# Mutating an antibody Fv against a tapeworm dynein light chain

## The starting design and how it sits

The starting design is an antibody Fv, a pair of heavy-chain and light-chain variable domains, modelled on a dynein light chain from Eucestoda. Below, "heavy-chain" and "light-chain" always refer to the antibody, and numbering runs sequentially along each chain.

Target sequence: MNRKDSGSDSDSGMKVNVRSSDMPEAQQKEAAKVIAEALSIHTKETQVAKTIKSHFDEKYGRAWHCIVGKHFAGYVTHEQNTFMHAHIGNVSVMLFKTSS

Starting design: VH: EVQLVESGGGLVQPGGSLRLSCAASGFTFDDYSMHWVRQAPGKGLEWVASIKPSDGNTYYADSVKGRFTISADTSKNTAYLQMNSLRAEDTAVYYCARDTIFYVLLYWGQGTLVTVSS VL: DIQMTQSPSSLSASVGDRVTITCRASQSIGDRLAWYQQKPGKAPKLLIYSADILMSGVPSRFSGSRSGTDFTLTISSLQPEDFATYYCQQYSTDPYTFGQGTKVEIK

A model of the two together, with the target as the first chain:
């Protein structure tokens, strides 16, 4: 039983600035911690996106999507209460779920 | 910078006891699980035990259950492995490791050698 | 307990060879499979987690894949610094379990 769900705040030194979200506040905090940790251990944006998406798929079921980059716009349809767009330094992350 | 430093290894007779320590720094101690993994000389890796300090939940490999106790002291950012009723087959290098939010063992200490011998 | 059956136990290969190491889980573990490299006298180093996610700083010649409960570590072009023992590990279910290791020797 090692699908552990950490409820603790991350203090990795990266400040995640939530720009837009319909997630409940607790889930926003969880997503921010996951994003911060992914950015701390990966340098390639594709690996950052992959690890974030994979985590959410495993924890909440498919289908999650994650976009990572320095400059982009997005307009997506998503399930209610699953969307977050955040900035971390010069990197932007968009995370959301659709029906599988 | 995440750092894990094991200590407390040494020579002990069968049936004896030893306590290992893993001093941790560079992260919020309560946020992650701490793990012990051992490696007998010339052999593979064996997971031993884990603890989540925030809730105190502990888990053990069957080979050590009832003999070893993992614990943590959050005020000292330190995890412990109390090893009782030691046997020759417990001889190993004992590594402390920390997981990530993704549950994988990313950060490892240098290891401390435990030798159980008459 | 989930058994991780790793093969081969050892291999010899030349620089530039493609090397494949396999690991089979005795039951479903999803993608919760890690690959470690260990050199003599050192702690294991995480190479890959979630079956195919490469850690930062690990050369792109390393890759992982999954088919059901079968997992593969591939080194596309073996280099002299890849001499080491490689372990798979499941982290889906307690207790975590490792394969027995694969020693890679350069011919």
């Amino acid at each position: 039983m090692n699908r552990k769900d950490s409820g603790s705040d991350s203090d990795s030194g990266m400040k995640v600035n939530v720009r837009s979200s319909d997630m409940p506040e607790a889930q926003q905090k969880e997503a921010a911690k996951v994003i911060a940790e992914a950015l701390s251990i990966h340098t390639k944006e594709t690996q950052v996106a992959k690890t974030i998406k994979s985590h959410f798929d495993e924890k909440y079921g498919r289908a999650w999507h994650c976009i990572v980059g320095k400059h982009f716009a997005g307009y997506v349809t998503h399930e209610q209460n699953t969307f977050m767009h955040a900035h971390i330094g010069n990197v932007s992350v968009m995370l959301f779920k659709t029906s599988s | 910078e995440v750092q894990l430093v094991e200590s407390g290894g040494g020579l002990v007779q069968p049936g004896g006891s030893l306590r290992l320590s893993c001093a941790a720094s560079g992260f919020t101690f309560d946020d992650y699980s701490m793990h012990w993994v051992r490696q007998a000389p010339g052999k593979g890796l064996e997971w031993v035990a884990s603890i989540k300090p925030s809730d105190g939940n502990t888990y053990y490999a069957d080979s050590v259950k009832g003999r070893f106790t993992i614990s943590a002291d959050t005020s000292k950012n330190t995890a412990y492995l109390q090893m009782n009723s030691l046997r020759a087959e417990d001889t190993a290098v004992y590594y402390c490791a920390r997981d990530t939010i993704f549950y994988v063992l990313l950060y490892w200490g240098q290891g401390t050698l435990v030798t159980v011998s008459s | 307990d989930i058994q991780m059956t790793q093969s081969p136990s050892s291999l010899s290969a030349s620089v530039g060879d493609r090397v494949t190491i396999t690991c089979r889980a005795s039951q479903s573990i999803g993608d919760r499979l890690a690959w470690y490299q260990q050199k003599p006298g050192k702690a294991p180093k995480l190479l890959i987690y979630s079956a195919d996610i490469l850690m930062s700083g690990v050369p792109s010649r390393f890759s992982g894949s999954r088919s059901g409960t079968d997992f593969t570590l591939t080194i596309s072009s073996l280099q002299p610094e890849d001499f080491a023992t490689y372990y798979c590990q499941q982290y889906s279910t307690d207790p975590y379990t490792f394969g027995q290791g694969t020693k890679v020797e350069i011919k």

All complexes here are predicted structures, and each effect on binding is inferred from a computed interface score rather than measured.

The Fv sits on a mostly helical face of the target. In CDR-H3, heavy-chain I101 rests on target K33, V34 and E37, while F102, Y103 and L106 cover neighbouring surface that includes target I41 and H55. Target E37 forms a salt bridge with heavy-chain R98 and hydrogen bonds with Y32 and the backbone of I101. Alongside, light-chain Y49 hydrogen-bonds to target H42 and T51, and light-chain D52 pairs with target K50. Heavy-chain D31 lies near target D11, and light-chain D31 near target E58.

Each trial mutates the best design so far, called the reference, and is compared with it.

## Trial 1: light-chain Y96V

Light-chain Y96, in CDR-L3, only grazes target N2, and Y96V replaces its ring with a small branched side chain. The variant is predicted to bind more weakly and is set aside. It cannot be placed on the target with confidence. So faint a contact hardly explains the loss, but this position typically lies between the variable domains, where tyrosine may support the binding loops.

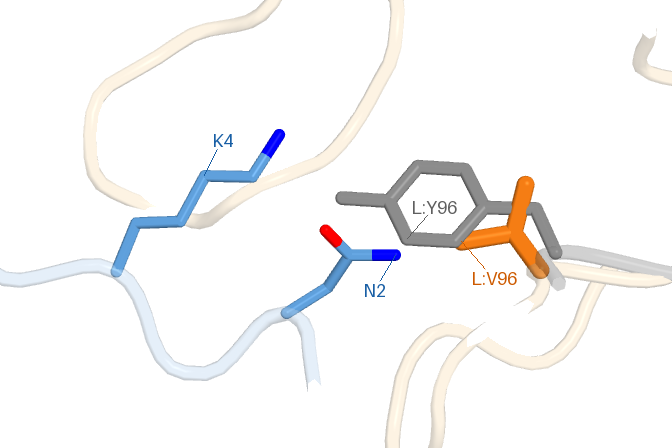
Light-chain Y96V, laid onto the reference pose near target N2 and K4, with the old side chain in gray, the new one in orange and target residues in blue. The close-ups each come from a single predicted structure, whose polar contacts are dashed; only those that persist from model to model count as bonds in the text.

## Trial 2: heavy-chain L106D/Y107P

At the end of CDR-H3, heavy-chain L106 lies against target I41 and Y107 brushes the same residue. They become aspartate and proline. By the score, the result is inferior to the starting design, which remains the reference. No reliable pose emerges. A carboxylate is a poor partner for isoleucine, and proline could distort the base of the loop, so either mutation might be responsible.

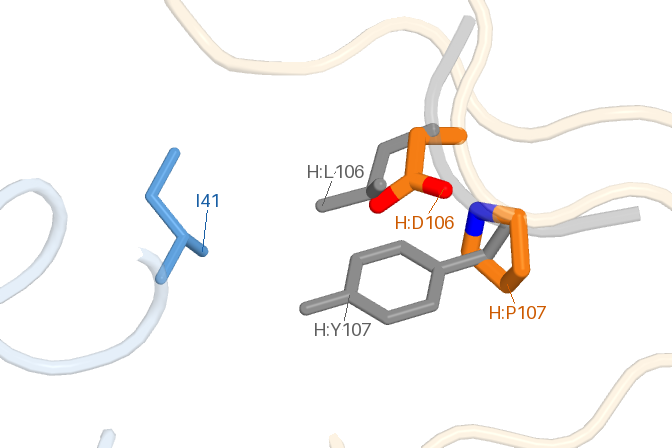
Heavy-chain L106D/Y107P, laid onto the reference pose beside target I41.

## Trial 3: heavy-chain F102N/Y103Q

Heavy-chain F102 nestles among target V34, E37, A38, I41, T51 and H55, and its neighbour Y103 leans on H55. This trial exchanges both rings for polar amides. Predicted binding is far weaker, and the pair is discarded. The position of the Fv becomes uncertain, probably because amides cannot cover the largely nonpolar patch that the rings occupied. The trial does not separate the two positions.

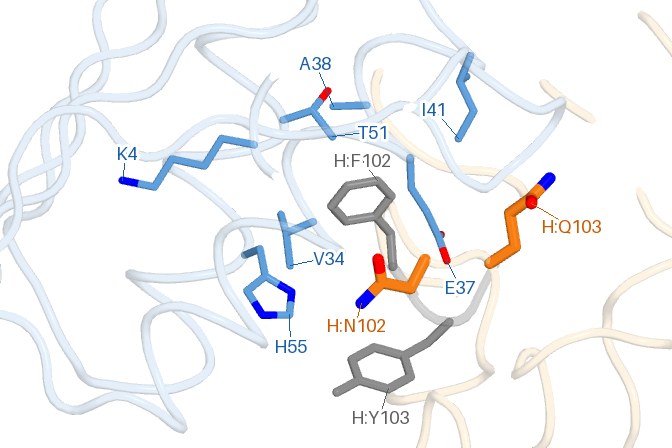
Heavy-chain F102N/Y103Q with target K4, V34, E37, A38, I41, T51 and H55.

## Trial 4: light-chain D31S/D94Y

Light-chain D31, in CDR-L1, holds a negative charge close to target E58, whereas D94, in CDR-L3, has no persistent target contact. They become serine and tyrosine. This design is predicted to bind more tightly and becomes the reference, carrying both mutations forward. The pose shifts, with S31 just reaching E58 and Y94 still making no lasting contact. Relief of repulsion at E58 is a plausible cause, although neither mutation is tested alone.

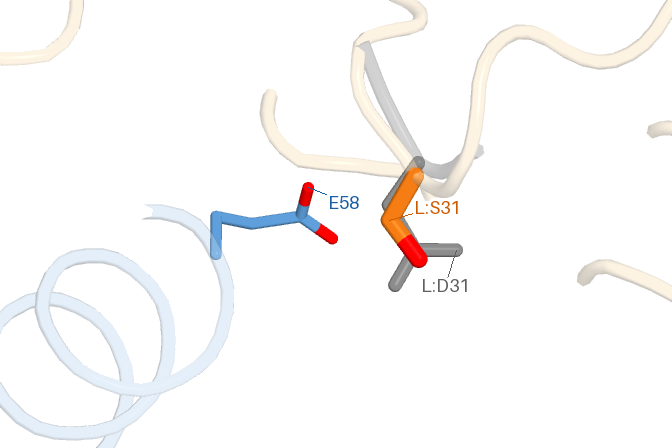
Light-chain D31S beside target E58.

## Trial 5: heavy-chain F102D

Here aspartate replaces heavy-chain F102, whose ring spans the patch around target A38, I41 and T51. The variant is far inferior by the score and is dropped. Its placement is unreliable, even with Y103 intact. Aspartate would remove the ring's packing and put a charge against nonpolar side chains, close to the like charge of target E37.

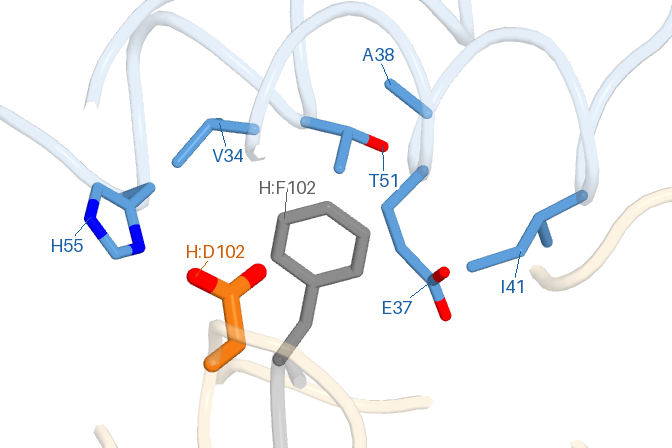
Heavy-chain F102D with target V34, E37, A38, I41, T51 and H55.

## Trial 6: light-chain G30L

Light-chain G30 makes a glancing contact with target E58 from CDR-L1, and G30L adds a bulky nonpolar side chain there. The Fv is now predicted to bind more weakly, so glycine stays. L30 finds no consistent partner on the target. The loop may need glycine's backbone freedom, but the contacts offer little explanation.

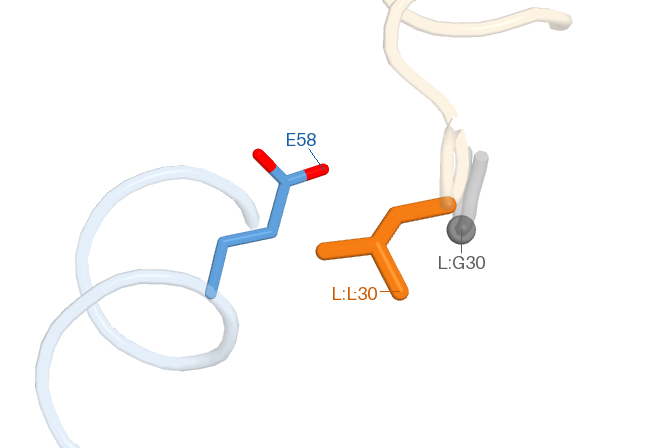
Light-chain G30L near target E58.

## Trial 7: heavy-chain F102W/light-chain Y49F

Tryptophan enlarges the ring at heavy-chain F102, which sits between target V34, I41 and H55. At the same time, framework residue Y49 of the light chain loses the hydroxyl that bonds to target H42 and T51. The combination scores as inferior and is not kept.

W102 still covers target E37, A38, I41 and T51 and hydrogen-bonds to H55, but no longer packs against V34. Light-chain F49 rests on I41 and T51 without the former hydrogen bonds. Light-chain M55 also reaches I41, while heavy-chain I101 loses target K33. The site thus accommodates another aromatic residue, and the cost could come from its bulk, the missing hydroxyl or both.

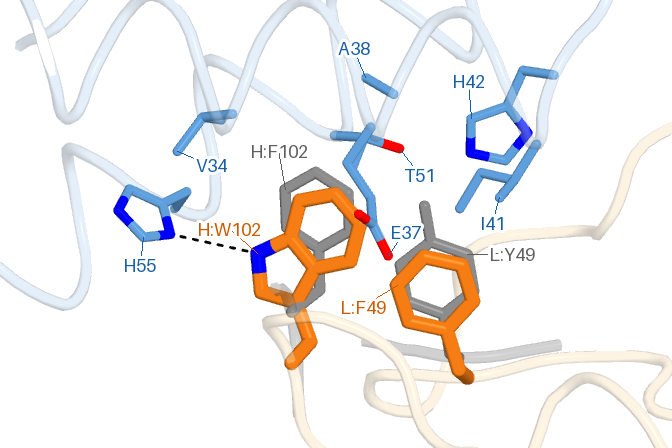
Heavy-chain F102W and light-chain Y49F with target V34, E37, A38, I41, H42, T51 and H55.

## Trial 8: heavy-chain D31E

Heavy-chain D31, in CDR-H1, sits near the like charge of D11 in a target loop. Glutamate keeps the charge and extends it by a methylene group. Tighter binding is predicted, and E31 enters the reference. Its carboxylate remains close to D11, so the contacts do not account for the gain. The longer side chain may simply have more freedom to ease the repulsion.

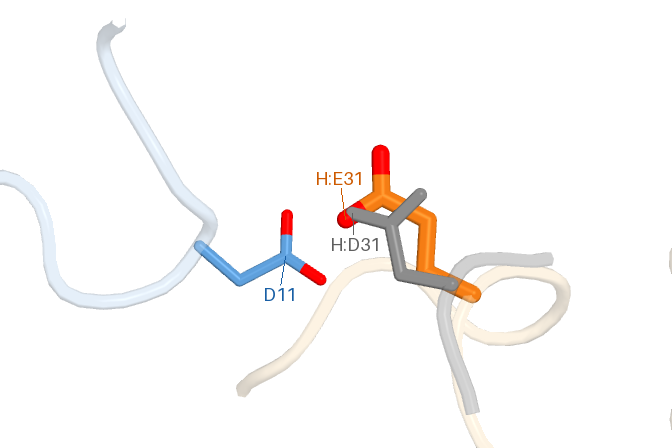
Heavy-chain D31E beside target D11.

## Trial 9: heavy-chain F27G/light-chain I53T

Heavy-chain F27 makes only marginal contact with target D11, while light-chain I53, in CDR-L2, lies across target K50 and T51. They become glycine and threonine. The variant is predicted to bind far more weakly and goes no further. It has no dependable pose. Phenylalanine at this position commonly braces CDR-H1 from within, and threonine offers less nonpolar surface than isoleucine, so loop structure and interface packing may both suffer.

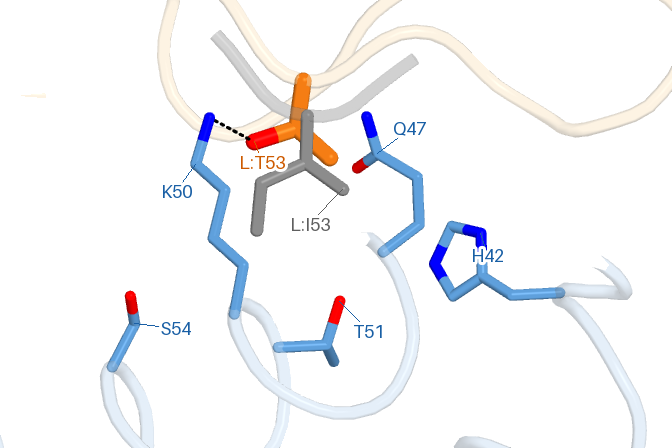
Light-chain I53T with target H42, Q47, K50, T51 and S54.

## Trial 10: heavy-chain F102K

Lysine replaces heavy-chain F102, putting a positive charge where the ring meets target E37 and the nonpolar V34, A38 and I41. The score marks this design as far inferior, and the reference is unchanged. Again the pose is uncertain. Since aspartate also fares badly, the difficulty probably lies in losing the ring and burying a polar group, whatever the sign of its charge.

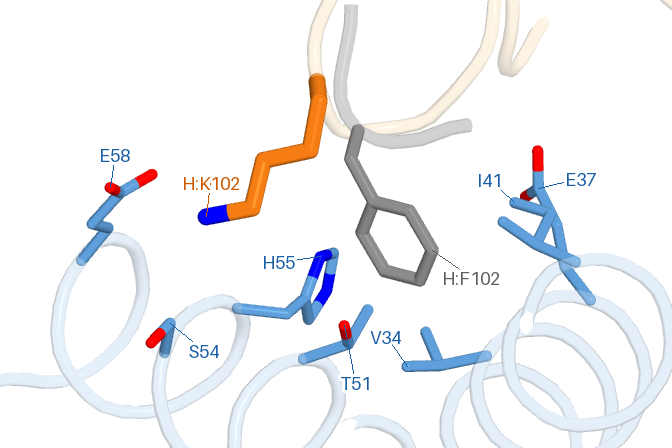
Heavy-chain F102K with target V34, E37, I41, T51, S54, H55 and E58.

## Trial 11: heavy-chain F102Q

Glutamine offers an uncharged replacement for heavy-chain F102 on the same surface, between target V34 and H55. It is predicted to bind much more weakly, and phenylalanine is retained. No trustworthy pose is found. Avoiding charge appears insufficient: the site seems to need a broad hydrophobic group, consistent with only the tryptophan variant keeping a well-defined pose.

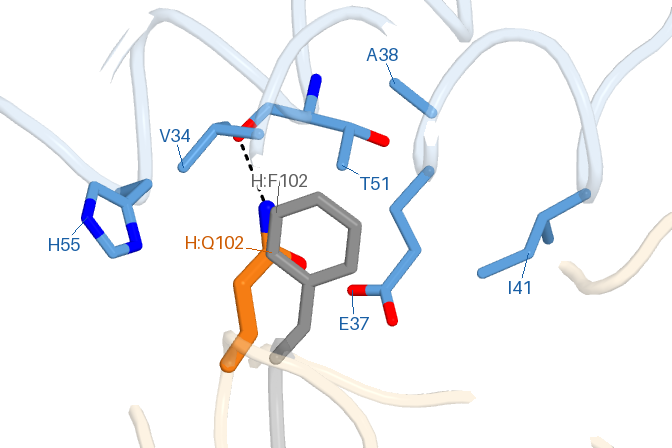
Heavy-chain F102Q with target V34, E37, A38, I41, T51 and H55.

## Trial 12: heavy-chain T28H/E31L

In the reference, heavy-chain T28 touches target D11 and hydrogen-bonds to it through both backbone and side chain, while E31 holds its like charge nearby. They become histidine and leucine. The pair is inferior by the score, so both original residues stay. H28 keeps the backbone bond and the packing but loses the side-chain bond, and L31 lies against D11. Removing the repulsion may not repay the lost hydrogen bond and a nonpolar neighbour for the carboxylate, though the two mutations cannot be weighed separately.

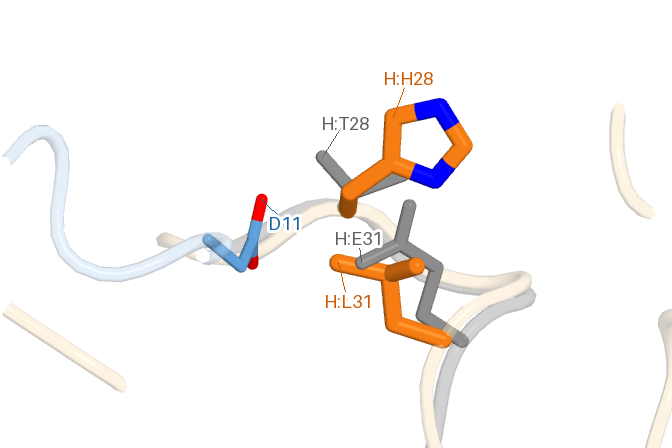
Heavy-chain T28H/E31L beside target D11.

## Trial 13: heavy-chain I101A

Heavy-chain I101 presses against target K33, V34 and E37, and its backbone hydrogen-bonds to E37. Alanine trims the side chain to a methyl group. The mutation makes the design superior by the score and is adopted into the reference.

A101 keeps the backbone bond and still touches K33 and V34. Heavy-chain E31 gains a salt bridge with K33, T100 settles against E37, and Y103 regains contact with H55. In exchange, heavy-chain Y32 loses its bond to E37, F102 leaves V34, and light-chain Y49 stops packing against H42. The smaller residue probably lets the loops reseat and gives K33 room to reach E31.

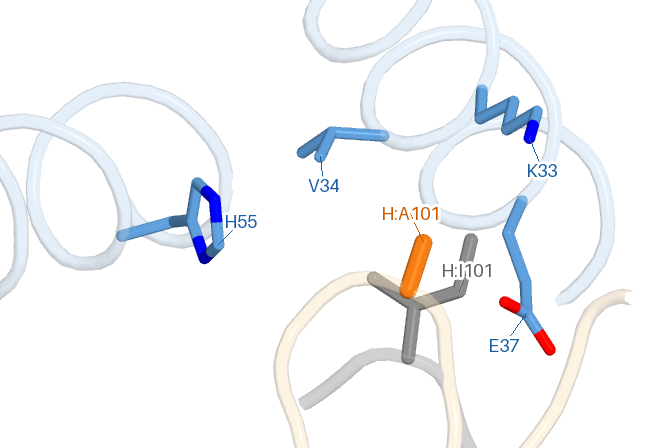
Heavy-chain I101A with target K33, V34, E37 and H55.

## Trial 14: heavy-chain S33T

Heavy-chain S33, in CDR-H1, has no regular contact with the target, and threonine adds a methyl group to it. Predicted binding is essentially unchanged, and serine is kept. T33 does not engage the target either, as might be expected of a conservative change outside the contact surface.

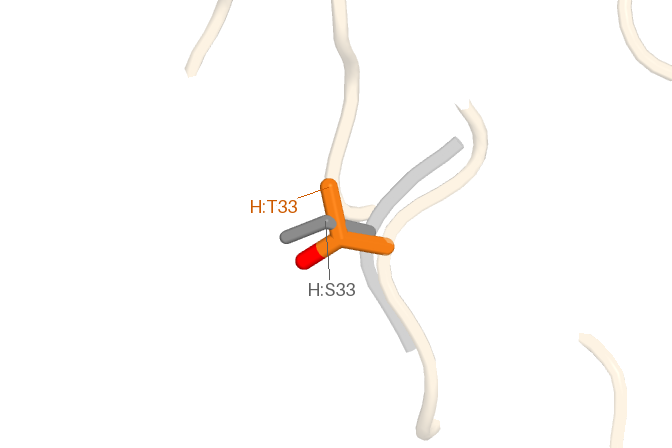
Heavy-chain S33T, with no target residue close enough to be drawn.

## Trial 15: heavy-chain K52D

Heavy-chain K52, in CDR-H2, likewise stands clear of the target, and aspartate reverses its charge. The result is predicted to bind more weakly and is not carried forward. D52 makes no lasting target contact, but the salt bridge between heavy-chain E31 and target K33 disappears. The effect therefore looks indirect, perhaps through altered electrostatics around CDR-H1 or a more negative Fv facing an acidic region of the target.

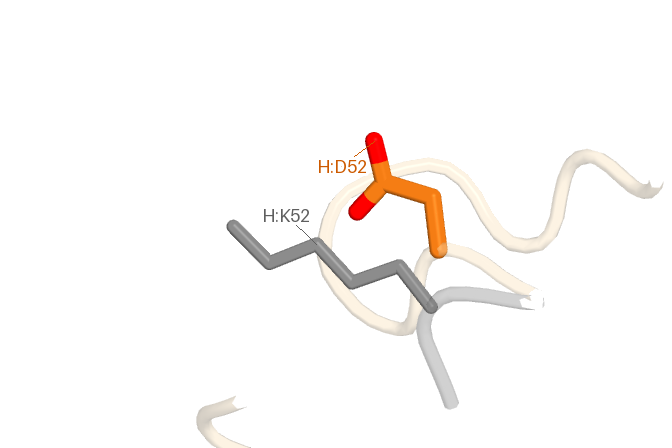
Heavy-chain K52D, with no target residue close enough to be drawn.

## Trial 16: heavy-chain Y103L

Heavy-chain Y103 now rests on target H55 and K59 and hydrogen-bonds to K59. Leucine removes both its ring and its hydroxyl. The variant scores about level with the reference, which stays in place. L103 has no stable target contact, so the tyrosine's interactions apparently add little net benefit. This suggests that F102N caused most of the loss in trial 3, although the background and the replacement differ.

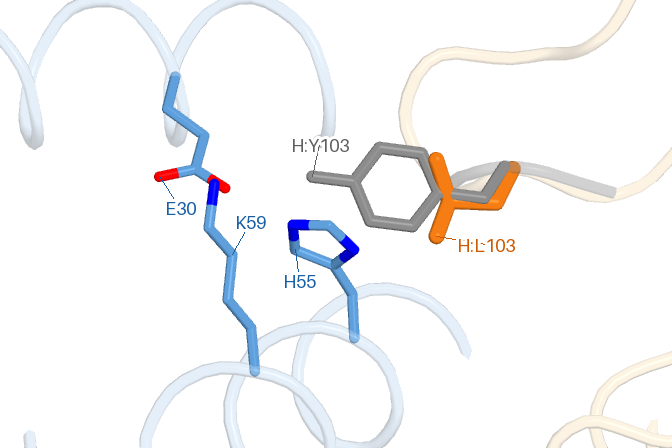
Heavy-chain Y103L with target E30, H55 and K59.

## The resulting design

The best design comes from trial 13 and combines heavy-chain D31E/I101A with light-chain D31S/D94Y. It is predicted to bind far more tightly than the starting design, and its interface is modelled with confidence.

Final design: VH: EVQLVESGGGLVQPGGSLRLSCAASGFTFDEYSMHWVRQAPGKGLEWVASIKPSDGNTYYADSVKGRFTISADTSKNTAYLQMNSLRAEDTAVYYCARDTAFYVLLYWGQGTLVTVSS VL: DIQMTQSPSSLSASVGDRVTITCRASQSIGSRLAWYQQKPGKAPKLLIYSADILMSGVPSRFSGSRSGTDFTLTISSLQPEDFATYYCQQYSTYPYTFGQGTKVEIK

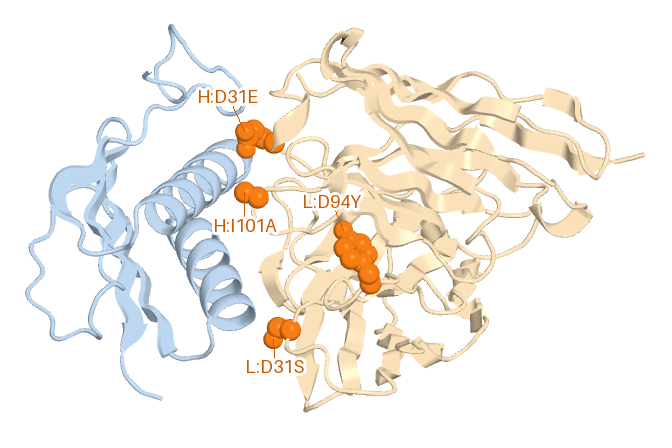
The whole final complex, with the target in pale blue, the Fv in pale orange and the side chains that differ from the start as orange spheres.

## What the target wants from a binder

Above all, the predictions favor an aromatic side chain at heavy-chain 102, against target E37, A38, I41, T51 and H55. Phenylalanine does best among those tried, and polar or charged residues are to be avoided. Beside it, they favor a small residue at heavy-chain 101, whose backbone bonds to E37, while position 103 tolerates leucine.

Around this core, the favored design matches the target's charges: heavy-chain R98 with E37, heavy-chain E31 with K33, and light-chain D52 with K50. Hydroxyl groups link heavy-chain T28 to target D11 and light-chain Y49 to target H42 and T51. Nonpolar heavy-chain L106 and light-chain M55 cover target I41, and light-chain I53 covers K50 and T51. These supporting roles rest on modelled contacts or paired mutations, apart from the gain with E31 alone.

The predictions also favor a neutral light-chain residue 31 near target E58, tested only together with Y94. They disfavor valine at light-chain 96, leucine at light-chain 30 and aspartate at heavy-chain 52, so even positions with little or no target contact call for care.